# Editing a minibinder against a Bacteroides LytTR-type protein

The target is an HTH LytTR-type domain-containing protein from Bacteroides, possibly just one domain of it. Its modelled binding site spans helices, strands and loops, mixing hydrophobic and polar side chains.

Target sequence: MNNQNINIEHCDQTQITQNQESIFLYTTITGSLQLIHLEEIGYFRYNSKSKLWEAMLSNKHTLILKRNTNSQKILSLHPYLLQISQSYIINISYLASIEDNNCVLLPPFNDAELLQVSKSFMKKLKEKYPCL

Starting minibinder, 84 residues: QSEEGLGPEERKKFREQERMLRDYANALQFAAANYDIFSEEFLRRMIARAERELAKELGPERARRVARELRRLLDEAVRRHRQQ

Folding the sequences together gives this model.
Amino acid sequence: MNNQNINIEHCDQTQITQNQESIFLYTTITGSLQLIHLEEIGYFRYNSKSKLWEAMLSNKHTLILKRNTNSQKILSLHPYLLQISQSYIINISYLASIEDNNCVLLPPFNDAELLQVSKSFMKKLKEKYPCL
Amino acid sequence: QSEEGLGPEERKKFREQERMLRDYANALQFAAANYDIFSEEFLRRMIARAERELAKELGPERARRVARELRRLLDEAVRRHRQQ
Repeated sequence: MNNQNINIEHCDQTQITQNQESIFLYTTITGSLQLIHLEEIGYFRYNSKSKLWEAMLSNKHTLILKRNTNSQKILSLHPYLLQISQSYIINISYLASIEDNNCVLLPPFNDAELLQVSKSFMKKLKEKYPCL
Repeated sequence: QSEEGLGPEERKKFREQERMLRDYANALQFAAANYDIFSEEFLRRMIARAERELAKELGPERARRVARELRRLLDEAVRRHRQQ
């Protein structure tokens, strides 16, 4: 268990030096770190059935994150990760537009599920990106 | 080279490609409008990723031409930002 906390600190250091392209995720399958390129991640979602966060990848695979993963830990992985609701965090580098409070993402995430921005997060988003 | 004689499957593919190009243009416009927040390096990486994804759908030559147009639009947006 302490190895995972140590790995979090290591990920923070690696993330600082490689804040552009690579992040480390803790997954349930390996129980340890997995290196993922930021460009492979379109968004994260909270799966209410499993009660776990999941990373949605460009190859259509899903990485199931470790049980102690919360939104703040995910957001700390890279500055381009933006929370849009309690259940969704997007990679802003895939954002094409927001239409009727829904995020439209670039391929291969253009047919993603409904990515609705909640009212409270919309306010924060407009403060950060005033040209929305 | 749009061909109006395309069959239904080719027309659907053509429309999907047009939507994809529109979405990339929208993404660049959003990012450029927030240039003070996004770095020029971020915008260049976004175009490079667009080229890679477009190559899967359009082939490498057409993707390269689109990426060149997106870079030209980025250069114009950077110039406009510097005029403020």

All structures and binding effects here are computational judgments from modelled interfaces, with nothing measured.

Initially, the binder's first helix lies against target I92, A96, L106, P107, Y129 and L132. The following loop also reaches target I92 and Y129, while the second helix meets target Y80, S93 and Y94. Each mutant is made from the running best, at first the starting design, and compared with it.

## I37P, E41R and E53Q

Binder loop residue I37 rests on target Y129, while E41 and E53 in helix 2 graze target Q20 and P107, respectively. What do I37P, E41R and E53Q do together?

They are predicted to be tolerated, and the running best stands. None of the new residues holds a steady contact. The binder shifts, gaining contacts with target H78, P79 and Y80 while its F38 leaves target I92, changes that may offset each other.

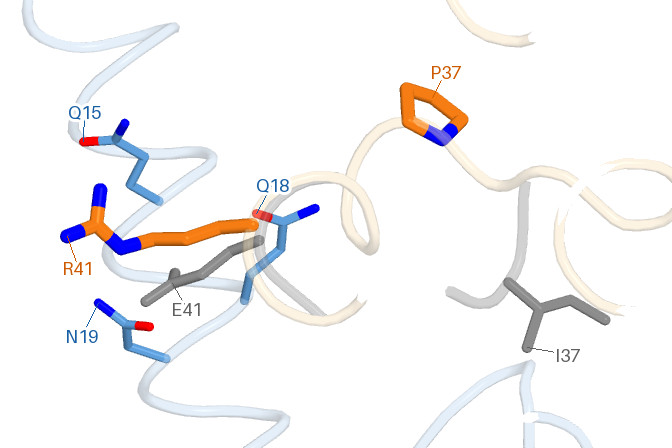
E41R and I37P near target Q15, Q18 and N19, with the old binder laid onto the new pose (old side chains gray, new orange, target blue). In every panel, a dashed line is a polar contact in that particular model; some don't hold up in repeat predictions, and the text doesn't count them.

## N26G, A27L and R45V

In binder helix 1, N26 brushes target A96 and A27 sits against target L106. In helix 2, R45 touches target Q20 and forms a salt bridge with target E21. How do N26G, A27L and R45V fare?

Predicted affinity decreases sharply, and the edits are dropped. No reliable pose emerges. A helix loosened by glycine, crowding by leucine or the lost salt bridge could each contribute.

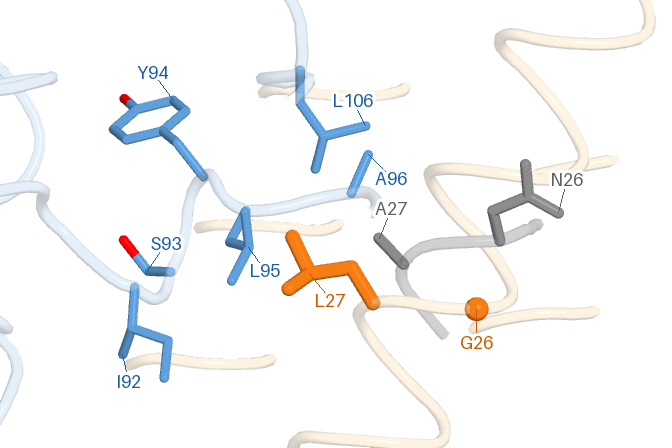
A27L and N26G with target I92 through A96 and L106.

## N34I, E41Q and R49I

Binder loop residue N34 grazes target Y129. In helix 2, E41 grazes target Q20 and R49 leans on target Y94. What follows from N34I, E41Q and R49I?

This mutant underperforms heavily in silico and is set aside. The binder cannot be placed with confidence, so no single edit can be blamed.

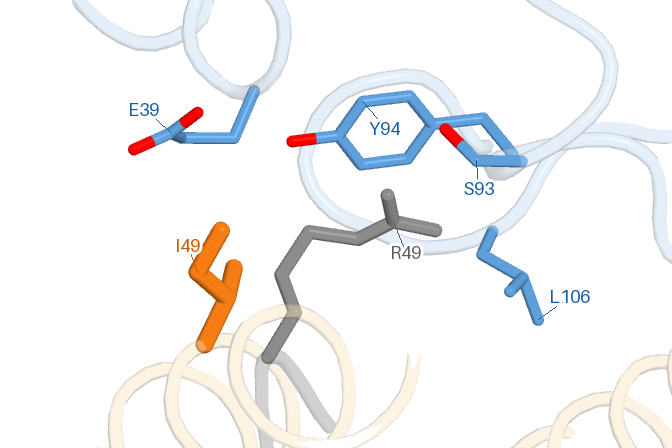
R49I with target E39, S93, Y94 and L106.

## E53Q

Binder E53 only just reaches target P107. What does E53Q do alone?

It is predicted to be advantageous and gives a new running best. Q53 settles against target P107, and in this pose a neutral amide may suit the nonpolar ring better than a charged group.

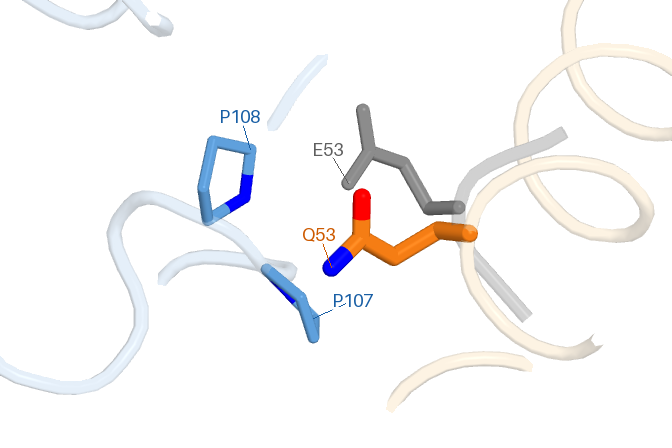
E53Q beside target P107 and P108.

## Y24Q, A31Q and Q53E

In binder helix 1, Y24 covers target L106 and P107, while A31 has no steady partner. Binder Q53 touches target P107. How do Y24Q, A31Q and the reversal Q53E compare?

The mutant outperforms the running best in silico, and all three edits carry forward. Q24 retains target L106, Q31 hydrogen-bonds to the backbone of target S93, and E53 now lies against target P107 and P108. Binder S39 also gains a backbone hydrogen bond to target Y80, though binder M20 leaves target P107. The new hydrogen bonds may help, but no edit is isolated here.

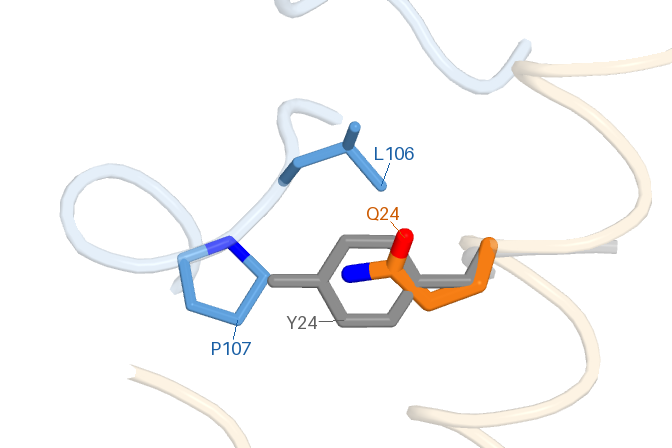
Y24Q beside target L106 and P107.

## Y35L

Binder loop residue Y35 makes no lasting target contact. Does Y35L matter?

Predicted affinity increases, making this the running best. L35 has no steady partner either, so the contacts do not explain the gain.

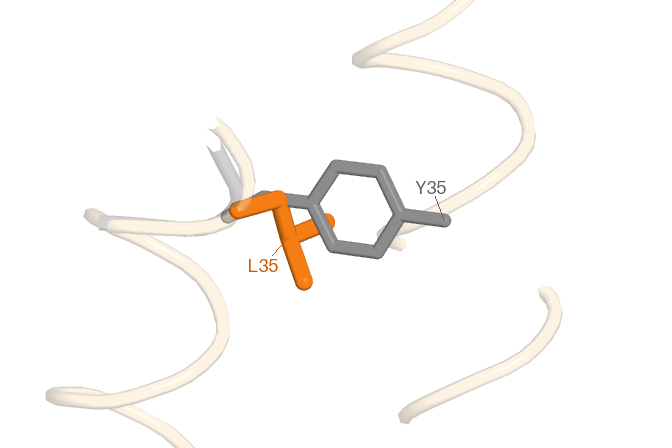
Y35L, with no target residue close enough to draw.

## F38D

Binder F38, in the same loop, nestles among target Y80, I92 and S93. What is the effect of F38D?

It is predicted to be severely damaging and is discarded. No dependable pose remains, probably because a short, charged side chain cannot replace an aromatic ring on this largely nonpolar patch.

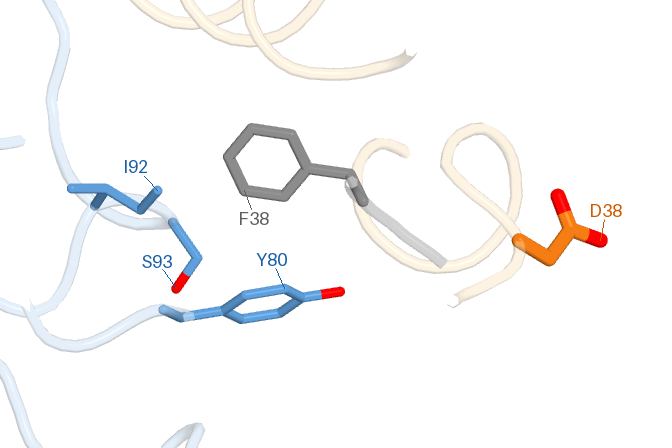
F38D laid onto the earlier design's pose, with target Y80, I92 and S93.

## R49V

Binder R49 now lies along target E39 and hydrogen-bonds to its backbone, as well as to target S58 and Y94. How does R49V fare?

Predicted affinity is about level, so R49 stays. Valine merely brushes target E39 and Y94, suggesting that arginine's hydrogen bonds bring little net benefit.

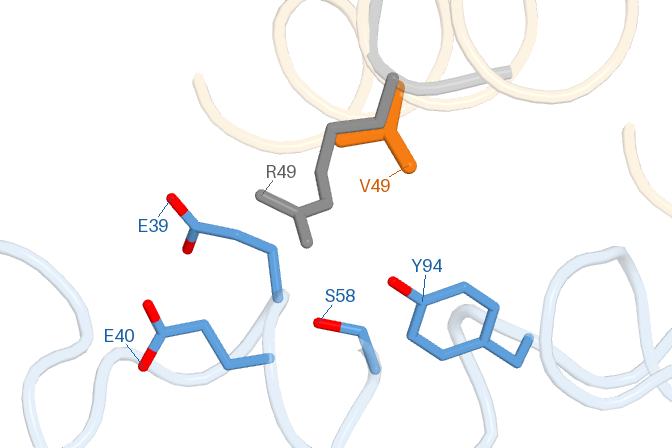
R49V with target E39, E40, S58 and Y94.

## Q24Y

Binder Q24 rests on target L106. What happens when Q24Y restores tyrosine?

The edit is predicted to be tolerated, without a gain, and Q24 remains. Y24 touches target L106 and P107, and binder M20 regains target P107. Since either residue serves, A31Q looks a likelier source of the earlier joint gain, though it is not tested alone.

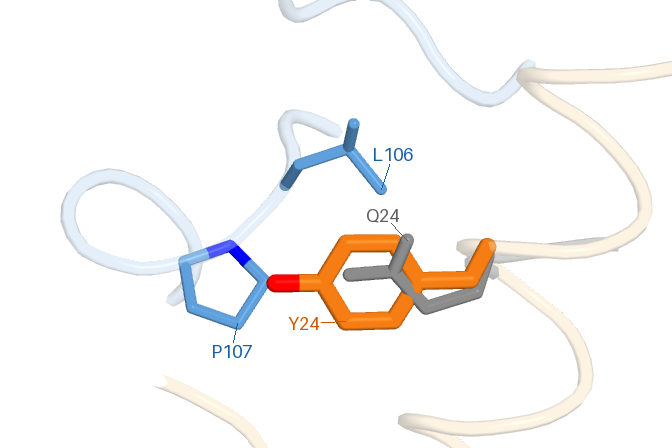
Q24Y beside target L106 and P107.

## A27N

The methyl group of binder A27 fits against target A96 and L106. What does A27N change?

Predicted affinity decreases steeply, so alanine stays. N27 keeps target L106 and hydrogen-bonds to the backbone of target S93 and L95. However, binder N26 loses target A96, and binder F30 loses target L95 and C131. The larger polar group probably disturbs neighbouring packing at a cost its hydrogen bonds cannot repay.

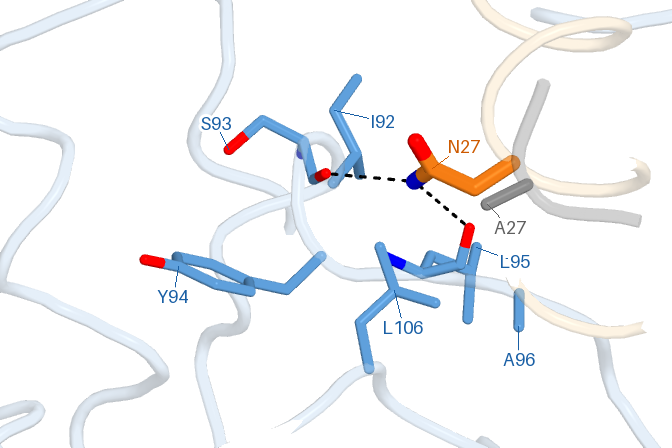
A27N with target I92 through A96 and L106.

## F42M

Binder F42, in helix 2, contacts target L38, E39, Y80 and S93. How does F42M compare?

It roughly matches the running best in silico and is not adopted. Methionine keeps these partners except target S93, while binder M46 loses target E39. A flexible hydrophobic chain apparently does most of the ring's work.

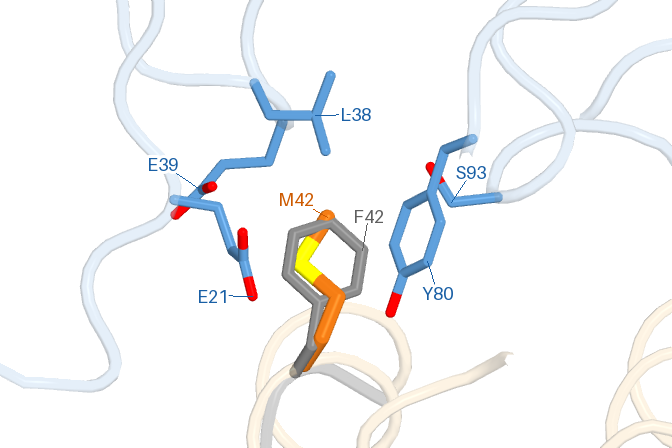
F42M with target E21, L38, E39, Y80 and S93.

## R49E

Binder R49 engages target E39, S58 and Y94. What comes of reversing its charge with R49E?

The edit is predicted to be highly damaging and is dropped. The pose becomes uncertain. Because valine is tolerated here, repulsion from target E39 and nearby E40 is a likelier cause than lost hydrogen bonds.

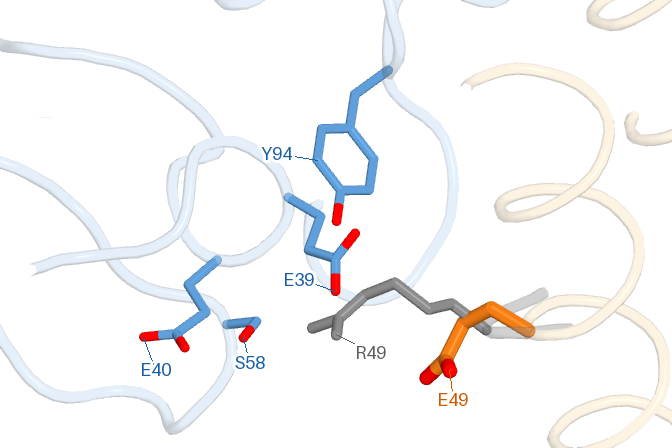
R49E with target E39, E40, S58 and Y94.

## N26Y, A33M and M46K

In binder helix 1, N26 touches target A96 and A33 grazes target C131. In helix 2, M46 lies against target E39, S93 and Y94. What do N26Y, A33M and M46K do?

The mutant underperforms by a wide margin in silico and is not kept. M33 presses on target C131, but Y26 only skims target A96 and S97, and K46 keeps just target S93 and Y94. Binder F30 and R49 also lose contacts. Tyrosine's bulk or a partly buried lysine charge may be responsible, but the effects cannot be separated.

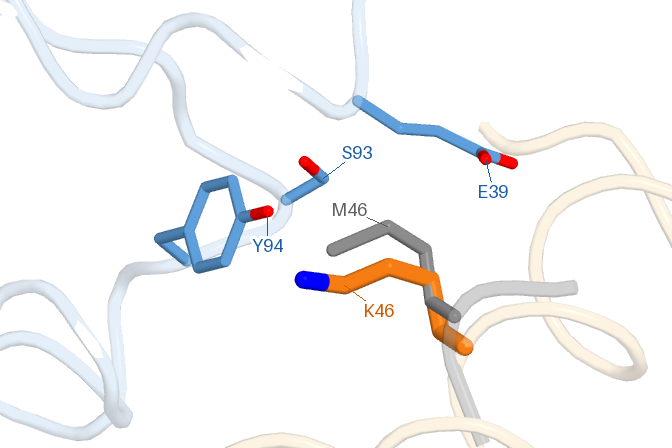
M46K with target E39, S93 and Y94.

## R49I

Binder R49 hydrogen-bonds to target S58, Y94 and the E39 backbone. What does R49I do by itself?

Predicted affinity hardly moves, leaving the running best in place. Isoleucine rests on target E39, which binder M46 no longer touches. The earlier loss involving R49I may therefore reflect its companion edits or that design's different contacts.

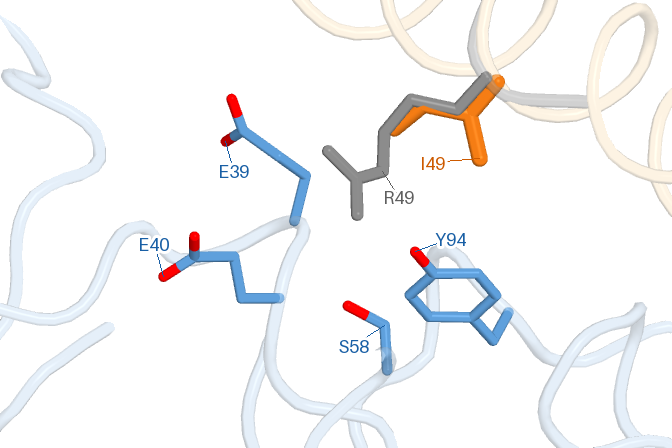
R49I with target E39, E40, S58 and Y94.

## R49D

The long side chain of binder R49 spans target E39, S58 and Y94. How does the shorter one from R49D fare?

Predicted affinity decreases greatly, and the edit is rejected. As with glutamate, no trustworthy pose is found, which supports repulsion by the target's nearby acids.

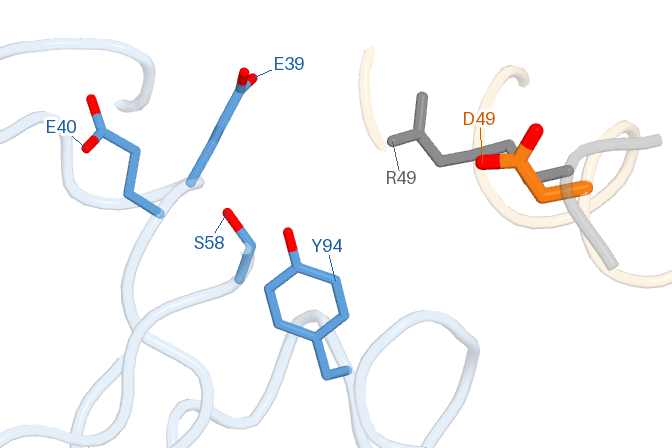
R49D with target E39, E40, S58 and Y94.

## R49K

Binder R49 holds a positive charge among target E39, S58 and Y94. What is the result of R49K?

Lysine is predicted to be tolerated, though it does not displace arginine. It keeps only a hydrogen bond to target S58, again suggesting that avoiding negative charge matters more than any particular contact.

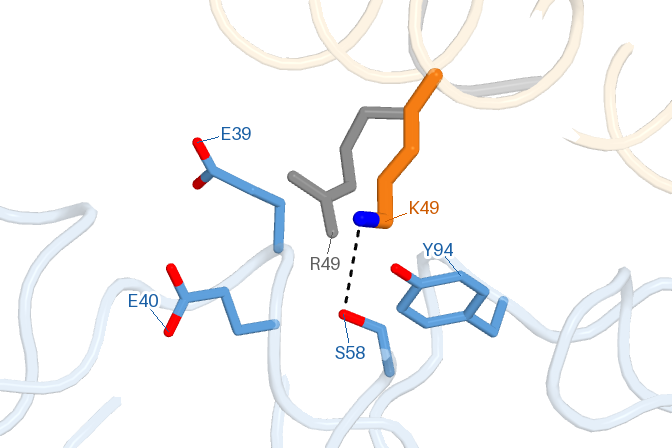
R49K with target E39, E40, S58 and Y94.

## A27N, L58I and R68E

Binder A27 touches target A96 and L106, whereas binder L58 in helix 2 and R68 in helix 3 lack steady target contacts. How do A27N, L58I and R68E behave together?

They are predicted to be strongly damaging, and none carries forward. I58 and E68 remain without partners. N27 again bonds to the backbone of target S93 and L95 while binder N26 and F30 lose packing. Given its effect alone, A27N probably suffices to explain the loss.

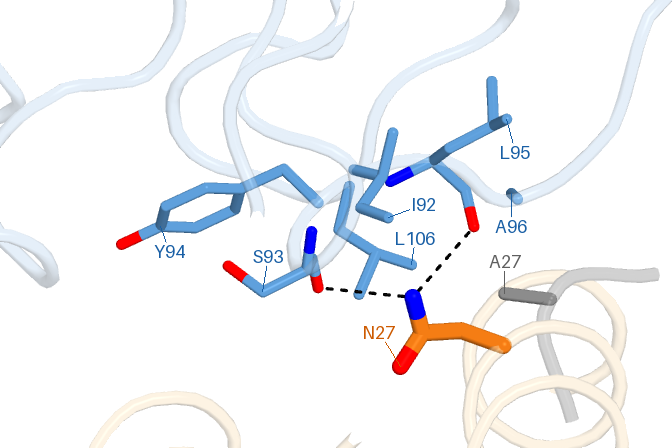
A27N with target I92 through A96 and L106.

## R19S

Binder R19, in helix 1, has no persistent target contact. Does R19S make a difference?

Predicted affinity is essentially unchanged, and R19 stays. Serine also finds no steady partner, consistent with a position that contributes little to the interface.

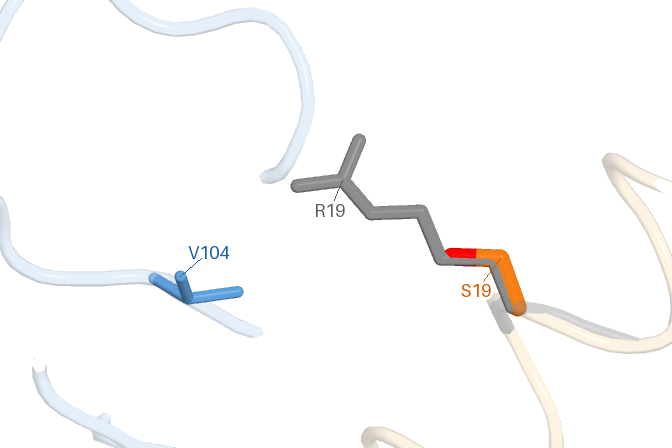
R19S near target V104.

## The overall best design

The best design carries Y24Q, A31Q and Y35L, with position 53 back at glutamate. It far outperforms the starting design in silico, and its interface is modelled with confidence.

Final sequence: QSEEGLGPEERKKFREQERMLRDQANALQFQAANLDIFSEEFLRRMIARAERELAKELGPERARRVARELRRLLDEAVRRHRQQ

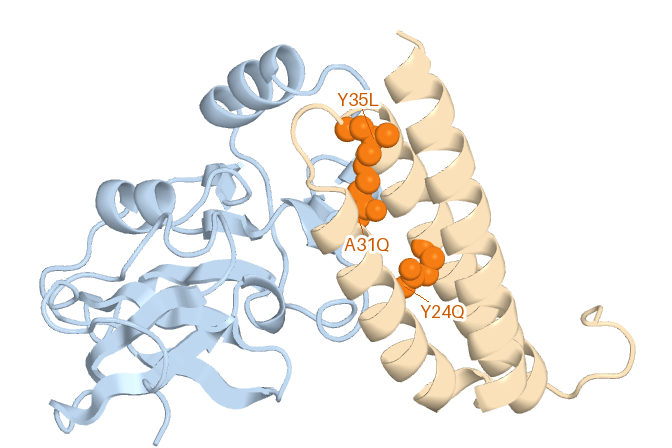
The final complex, target pale blue and binder pale orange, with side chains that differ from the start as orange spheres.

## What this target wants from a binder

The predictions favor a hydrophobic centre. Binder F30 covers target I92, L95, Y129, C131 and L132, while binder F38, F42 and M46 cover the patch around target Y80, S93 and Y94. Single edits support a small alanine at binder position 27, phenylalanine over aspartate at 38, and either phenylalanine or methionine at 42. The case for F30 and M46 rests mainly on their contacts.

Around this centre, the favored design has hydrogen bonds from binder Q31 to the target S93 backbone and from the binder S39 backbone to target Y80. Leucine is preferred to tyrosine at binder position 35 for unexplained reasons. Position 24 accepts glutamine or tyrosine, and 49 accepts arginine, lysine, valine or isoleucine.

The predictions disfavor aspartate at binder position 38, either acid at 49, and asparagine at 27, where added hydrogen bonds appear to come at the expense of close packing.